Scientist: The target is a bacterial RES domain-containing protein, with this sequence: MDAWRLVKKRYASAPLDPVGARRYGGRWNSKGTDALYAADSISLAALEILVHLHNNDILTHFLLCKLALPDSSIMTLAQEDLPHNWRGDPPPASTQAIGDQWLRANLALALRVPSTVIPQQYNLLINPRHSDFPALLGNLDCEGFHFDPRLAGQ

The binder is a nanobody, starting from this sequence: EVQLVESGGGLVQPGGSLRLSCAASGFTYNDIAMGWFRQAPGQEREFVAWILIITGNTYYSDSAKGRFTISRDNAKNTVYLQMNSLKPEDTGVYFCAKMWLILSTREFWLSWGQGTQVTVSS

Predicted structure:
Amino acid sequence: MDAWRLVKKRYASAPLDPVGARRYGGRWNSKGTDALYAADSISLAALEILVHLHNNDILTHFLLCKLALPDSSIMTLAQEDLPHNWRGDPPPASTQAIGDQWLRANLALALRVPSTVIPQQYNLLINPRHSDFPALLGNLDCEGFHFDPRLAGQ
Amino acid sequence: EVQLVESGGGLVQPGGSLRLSCAASGFTYNDIAMGWFRQAPGQEREFVAWILIITGNTYYSDSAKGRFTISRDNAKNTVYLQMNSLKPEDTGVYFCAKMWLILSTREFWLSWGQGTQVTVSS
């Protein structure tokens, strides 16, 4: 399947750098754990970044990256019995602990996880330490991207 | 179908100790980890500890480090949480959790127990 990641153009030399998720944590990783996030569609990737952007940043230049993930490289998180607070804001320690342990187990390149932005759709939690990650980097396809100016306060 | 049964909860004074047990039963297939989460009244469920089934590696929350020890019985499908130097802040329901997978569908699953109450008060 194809997965999608938006980054600010200033990160174009390393669009799959896990430093952001490592430094600040994400919904499915704690601070200090390497992780990478992508969405299962371009529109979800756009929404996921928009919910955190300041209006000043919406009109800047972005890079839209296509990640070619073999179906055999993807596991899916069962949504049954997730902690009640899994959608909480800020990301709760409960979902971070689950994601951390999946990353440490290192069983597959990617885990399909539910999106809190569009719950009917999935994000991908990607393990940059998995042996298949270098091939993902070698097949990366990126292009320029701009948000519609109307999103910046219109 | 995986079932997890916790035991060993109770009332204890500050500075005391408790040992929680979690027995897993049912068909266990491709187990990844077992561990403990806890939830105080009106609070979110929080991580306490994990143990990896294959390697035995252990991981702790900051609040558990140095006071709590997770272990596994090699002969049984049972995990323990030894809790020492207990504080009132440790009060809550302690849930056993298991991470496991289905290889044929590539699904990653969580299972939870019903929980056991731990109360730390004078």

Where do they meet?

Colleague: The site includes a target strand around Met75 and Thr76, the stretch from Ala78 to Asn85, and a helix bearing Ala97, Gln101 and Arg104. The binder's CDR3 runs along the strand, CDR2 faces the helix, and framework residues also make contact. Numbering is sequential along each chain and follows no antibody scheme. All structures and outcomes here are computed, not measured.

Scientist: What does the replacement Leu101→Tyr do in the binder's CDR3?

Colleague: It is expected to hurt binding. Leu101 rests against target Met75, but the tyrosine candidate has no reliable pose, so contacts cannot explain the result. The starting sequence remains the working design.

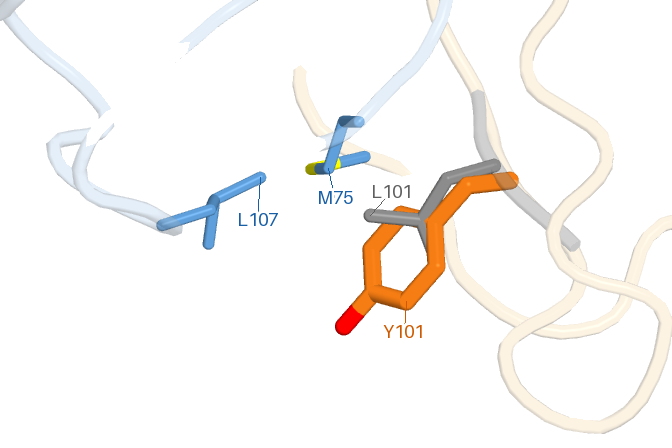
Leu101→Tyr laid onto the earlier pose, with the old side chain gray, the new one orange, and target Met75 and Leu107 blue. Throughout, dashed lines are the polar contacts of just the one model drawn; only those that persist from model to model count as bonds in the text.

Scientist: And Trp109→Asn, further along CDR3?

Colleague: That is predicted to impair binding severely. Trp109 lies against target Ala78 and Glu80. The smaller asparagine may give up that contact without supplying another, though its placement is too uncertain to tell. We keep the working design.

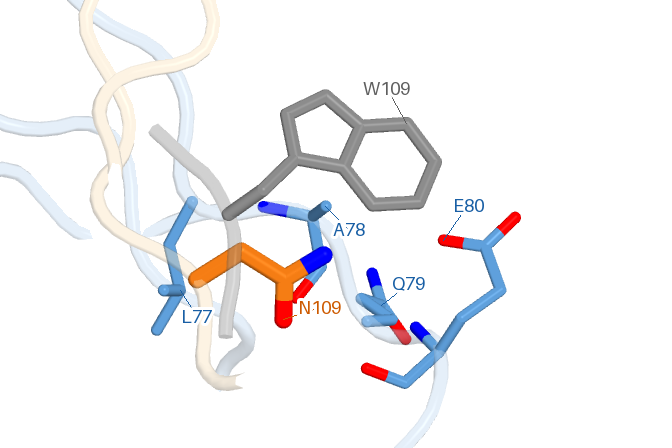
Trp109→Asn laid onto the earlier pose, beside target Leu77, Ala78, Gln79 and Glu80.

Scientist: How does Leu52→Thr fare in CDR2?

Colleague: It is expected to hurt a great deal, so it is set aside. Leu52 touches Gln101 on the target helix. Threonine is shorter and may not reach, but without a dependable pose that is only an inference.

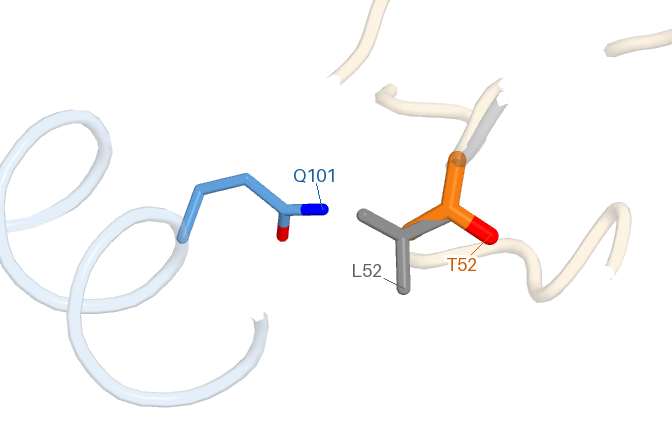
Leu52→Thr laid onto the earlier pose, beside target Gln101.

Scientist: What about Tyr59→Lys, also in CDR2?

Colleague: The prediction is strongly impaired binding, and Tyr59 stays. Its ring lies against target Gln101 and Arg104. Lysine would remove that flat surface and could bring a positive charge near the arginine. Either might matter, but this candidate cannot be placed with confidence.

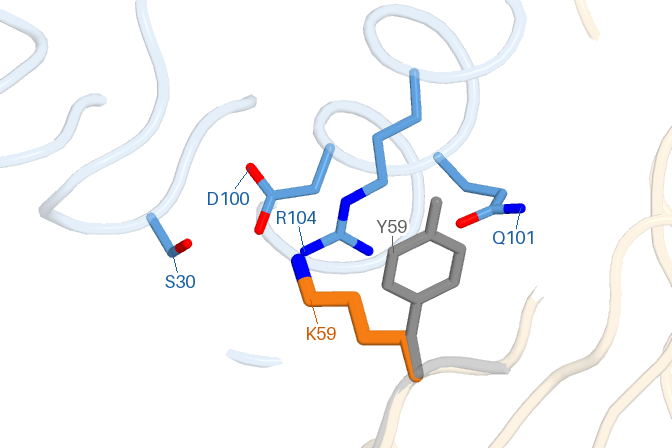
Tyr59→Lys laid onto the earlier pose, near target Asp100, Gln101 and Arg104.

Scientist: What happens with Trp109→Arg?

Colleague: It is predicted to improve binding. Arginine keeps the contact with target Ala78, gives up Glu80 and forms a salt bridge with Asp81. Binder Leu110 also gains packing and a backbone hydrogen bond to Asp81, while binder Trp112 stops packing there and binder Arg106 leaves target Met75. A positive charge plausibly suits this acidic patch. Arg109 enters the working design.

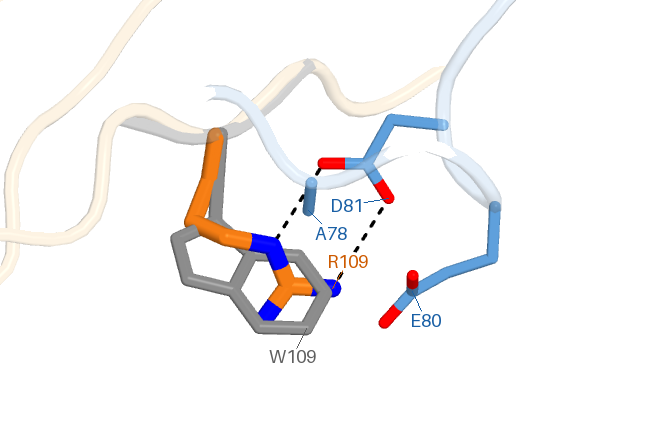
Trp109→Arg with target Ala78, Glu80 and Asp81.

Scientist: On that background, what does Leu101→Tyr do?

Colleague: Here it is expected to help, and it is carried forward. Both leucine and tyrosine now touch target Met75 and Leu107. Elsewhere, binder Arg106 regains Met75, and binder Tyr59 loses target Gln101. These contacts do not clearly explain the gain, but the reversal shows that a replacement's predicted effect can depend on the rest of the loop.

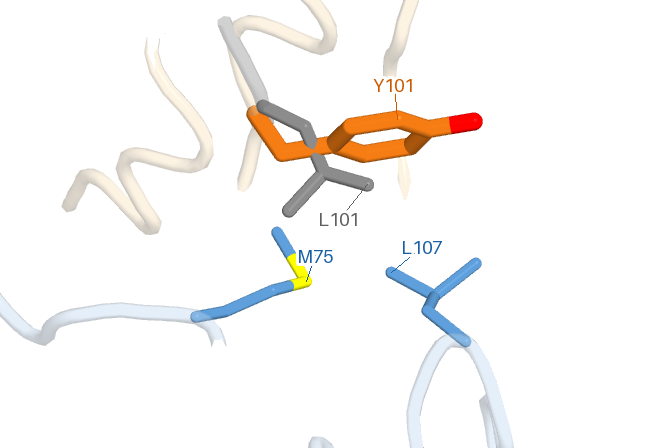
Leu101→Tyr with target Met75 and Leu107.

Scientist: Suppose a candidate combines Tyr59→Ile and Arg109→Ile.

Colleague: Together they are predicted to impair binding greatly. Ile59 still meets target Arg104, as tyrosine does. Ile109 only grazes target Ala78 and cannot form the salt bridge to Asp81, and binder Leu110 loses its hold on Asp81 too. That makes position 109 the likelier cause, although the pair cannot separate the two effects. Neither is kept.

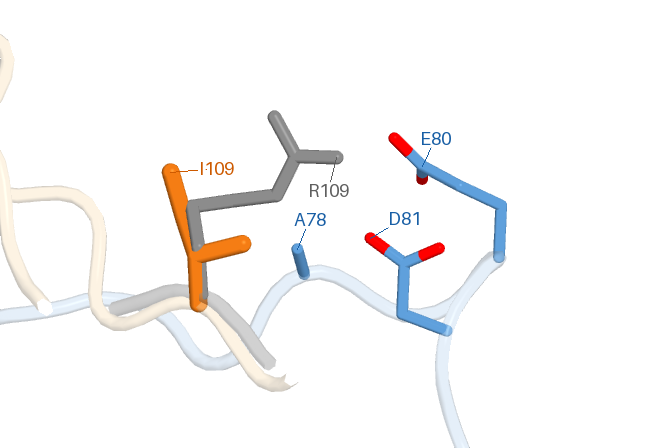
Arg109→Ile with target Ala78, Glu80 and Asp81.

Scientist: What about Leu52→Glu?

Colleague: It is expected to help substantially. Like leucine, glutamate lies against target Gln101, but it adds a hydrogen bond to that residue and a salt bridge to target Arg104. Binder Glu44 also gains a hydrogen bond to target Asn85. A carboxylate seems well matched to this polar face of the helix, and the working design takes Glu52.

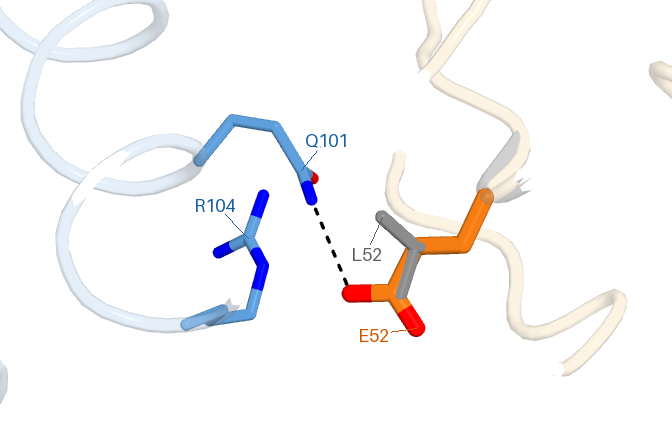
Leu52→Glu with target Gln101 and Arg104.

Scientist: And Glu52→Tyr from there?

Colleague: That is predicted to impair binding sharply, so Glu52 remains. Tyrosine hydrogen-bonds to target Gln101, including its backbone, and touches Arg104, but the salt bridge is gone. Binder Ala33 also loses target Gln101, and binder Trp50 loses its hydrogen bond to the backbone of target Ala97. The bulky ring may make its own contacts at its neighbours' expense.

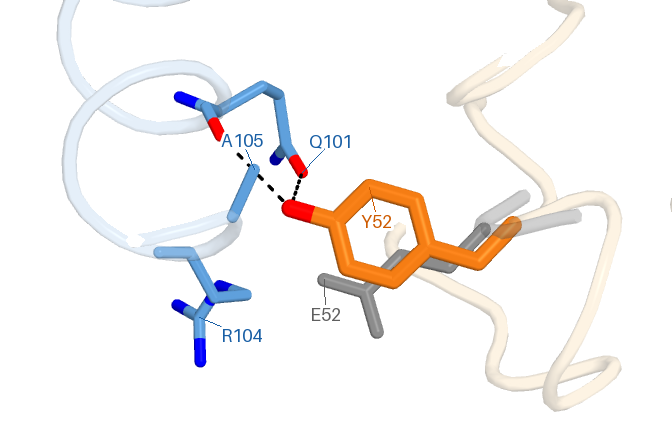
Glu52→Tyr with target Gln101, Arg104 and Ala105.

Scientist: How do Leu103→Pro and Phe108→Leu fare together in CDR3?

Colleague: The pair is predicted to improve binding, and both join the working design. Leu108 retains phenylalanine's contacts with target Leu77, Trp102 and Leu111 and its backbone hydrogen bond to Thr76. It adds contact with target Met75 and a backbone hydrogen bond to Ala78. Binder Glu107 settles against Ala78, though near the like charge of target Glu80, while binder Arg45 loses a backbone hydrogen bond to target Asn85.

Position 103 has no consistent target contact before or after. Leucine may fit the hydrophobic patch better, or proline may shape the loop; neither can take sole credit.

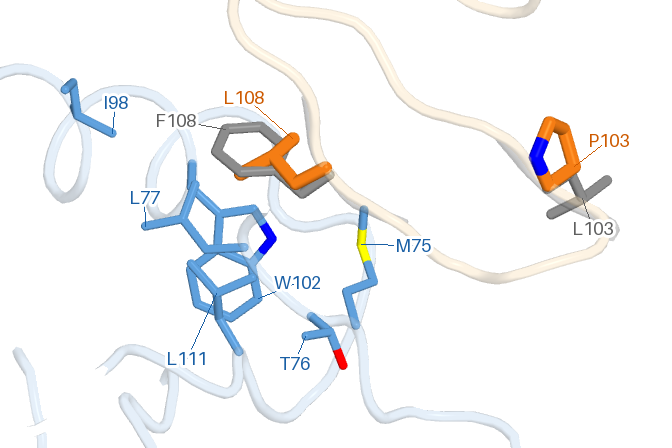
Phe108→Leu and Leu103→Pro with target Met75, Thr76, Leu77, Ile98, Trp102 and Leu111.

Scientist: What does Arg106→Gly do in the same loop?

Colleague: Predicted binding is essentially unchanged. Glycine loses arginine's contacts with target Ser72 and Met75 but preserves the backbone hydrogen bond to Thr76. This suggests that the main chain matters more here than the side chain. The working design retains Arg106.

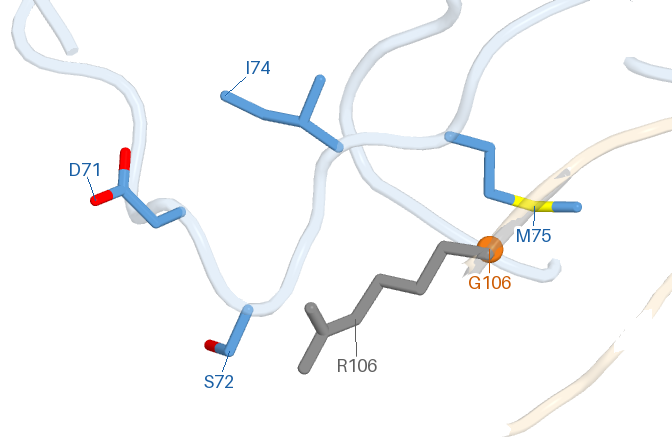
Arg106→Gly with target Asp71, Ser72, Ile74 and Met75.

Scientist: Back in CDR2, what about Glu52→Ile?

Colleague: It is expected to hurt, and it is not adopted. Isoleucine still touches target Gln101, but its side chain cannot hydrogen-bond. In the current working design, Glu52 no longer shows the salt bridge to target Arg104, so the lost bond to Gln101 is the more direct explanation.

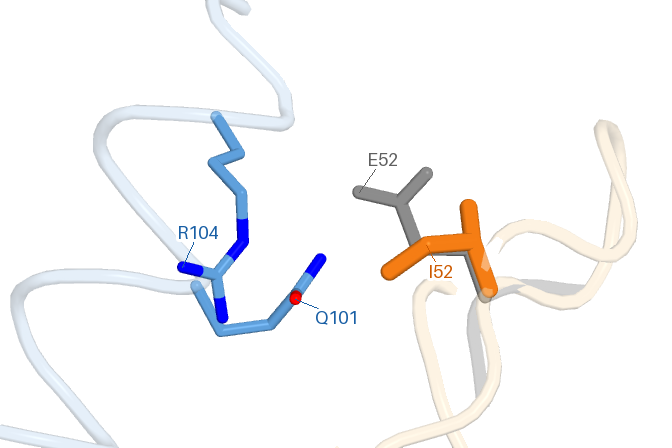
Glu52→Ile with target Gln101 and Arg104.

Scientist: And Arg106→Lys?

Colleague: Binding is expected to stay about the same. Lysine keeps the positive charge, the contacts with target Ser72 and Met75, and the backbone bond to Thr76. As with glycine, the position looks tolerant, and Arg106 stays.

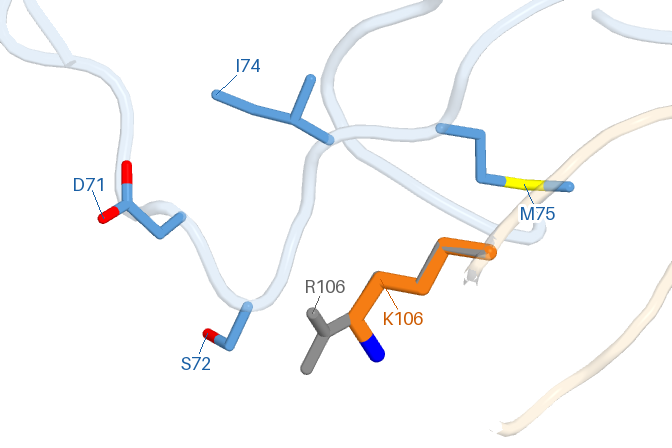
Arg106→Lys with target Asp71, Ser72, Ile74 and Met75.

Scientist: What happens with Tyr101→Gln in the binder?

Colleague: It makes little predicted difference. Glutamine maintains contact with target Met75 but loses Leu107, so reaching Leu107 from this position appears dispensable in this background. We keep Tyr101.

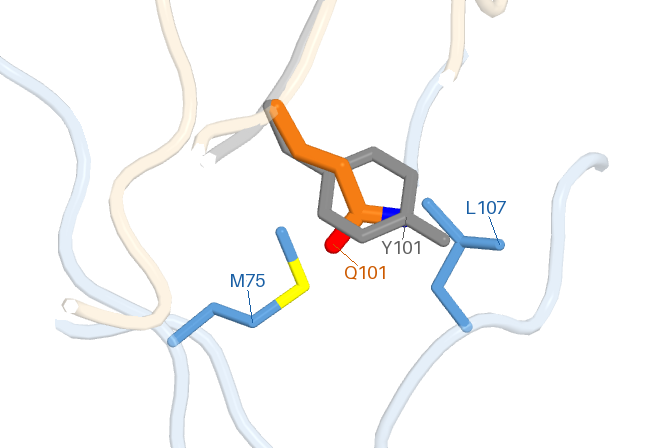
Tyr101→Gln with target Met75 and Leu107.

Scientist: How about Leu108→His?

Colleague: Histidine is predicted to impair binding, so Leu108 remains. It touches the same target residues, Met75, Leu77, Trp102 and Leu111, and keeps the backbone bonds to Thr76 and Ala78. Nearby, binder Arg109 takes over from Glu107 against target Ala78. The contacts alone do not explain the loss; burying a polar ring among hydrophobic side chains may be costly.

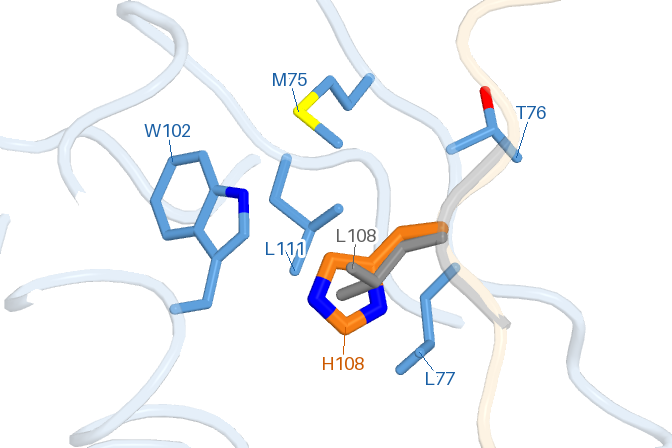
Leu108→His with target Met75, Thr76, Leu77, Trp102 and Leu111.

Scientist: Which candidate ranks highest overall?

Colleague: The working design carrying Leu52→Glu, Leu101→Tyr, Leu103→Pro, Phe108→Leu and Trp109→Arg. Together these are predicted to improve binding greatly over the start, and the interface is modelled with confidence. Its sequence is: EVQLVESGGGLVQPGGSLRLSCAASGFTYNDIAMGWFRQAPGQEREFVAWIEIITGNTYYSDSAKGRFTISRDNAKNTVYLQMNSLKPEDTGVYFCAKMWYIPSTRELRLSWGQGTQVTVSS

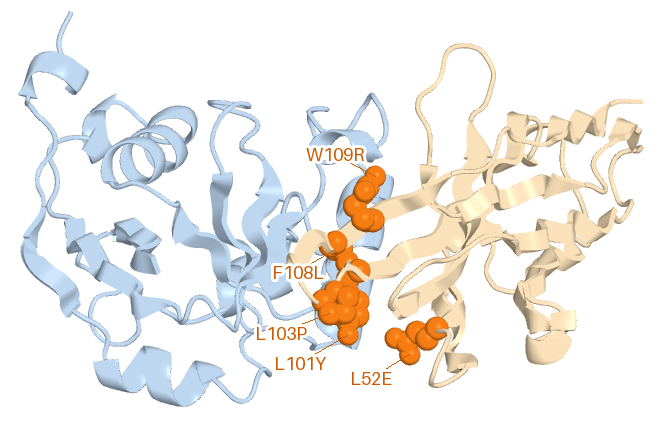
The whole final complex, with the target pale blue, the binder pale orange, and side chains that differ from the start as orange spheres.

Scientist: So what does this target want from a binder?

Colleague: The predictions favor a CDR3 whose backbone pairs with target Thr76 and Ala78, with a hydrophobic side chain such as leucine at binder position 108 and arginine at 109 to meet target Asp81. In CDR2, they favor glutamate at 52 to hydrogen-bond with target Gln101, and keeping Tyr59 against target Arg104. Binder Trp50, Met99, Leu110 and Trp112 also line the interface, though no replacement tests them.

Binder position 106 tolerates glycine or lysine, and the preference at 101 depends on its surroundings. The predictions argue against threonine, isoleucine or tyrosine at 52, lysine at 59, histidine at 108, and asparagine or probably isoleucine at 109. Overall, they favor nonpolar packing beside the target strand, polar pairing on the helix, and a positive charge at the acidic patch.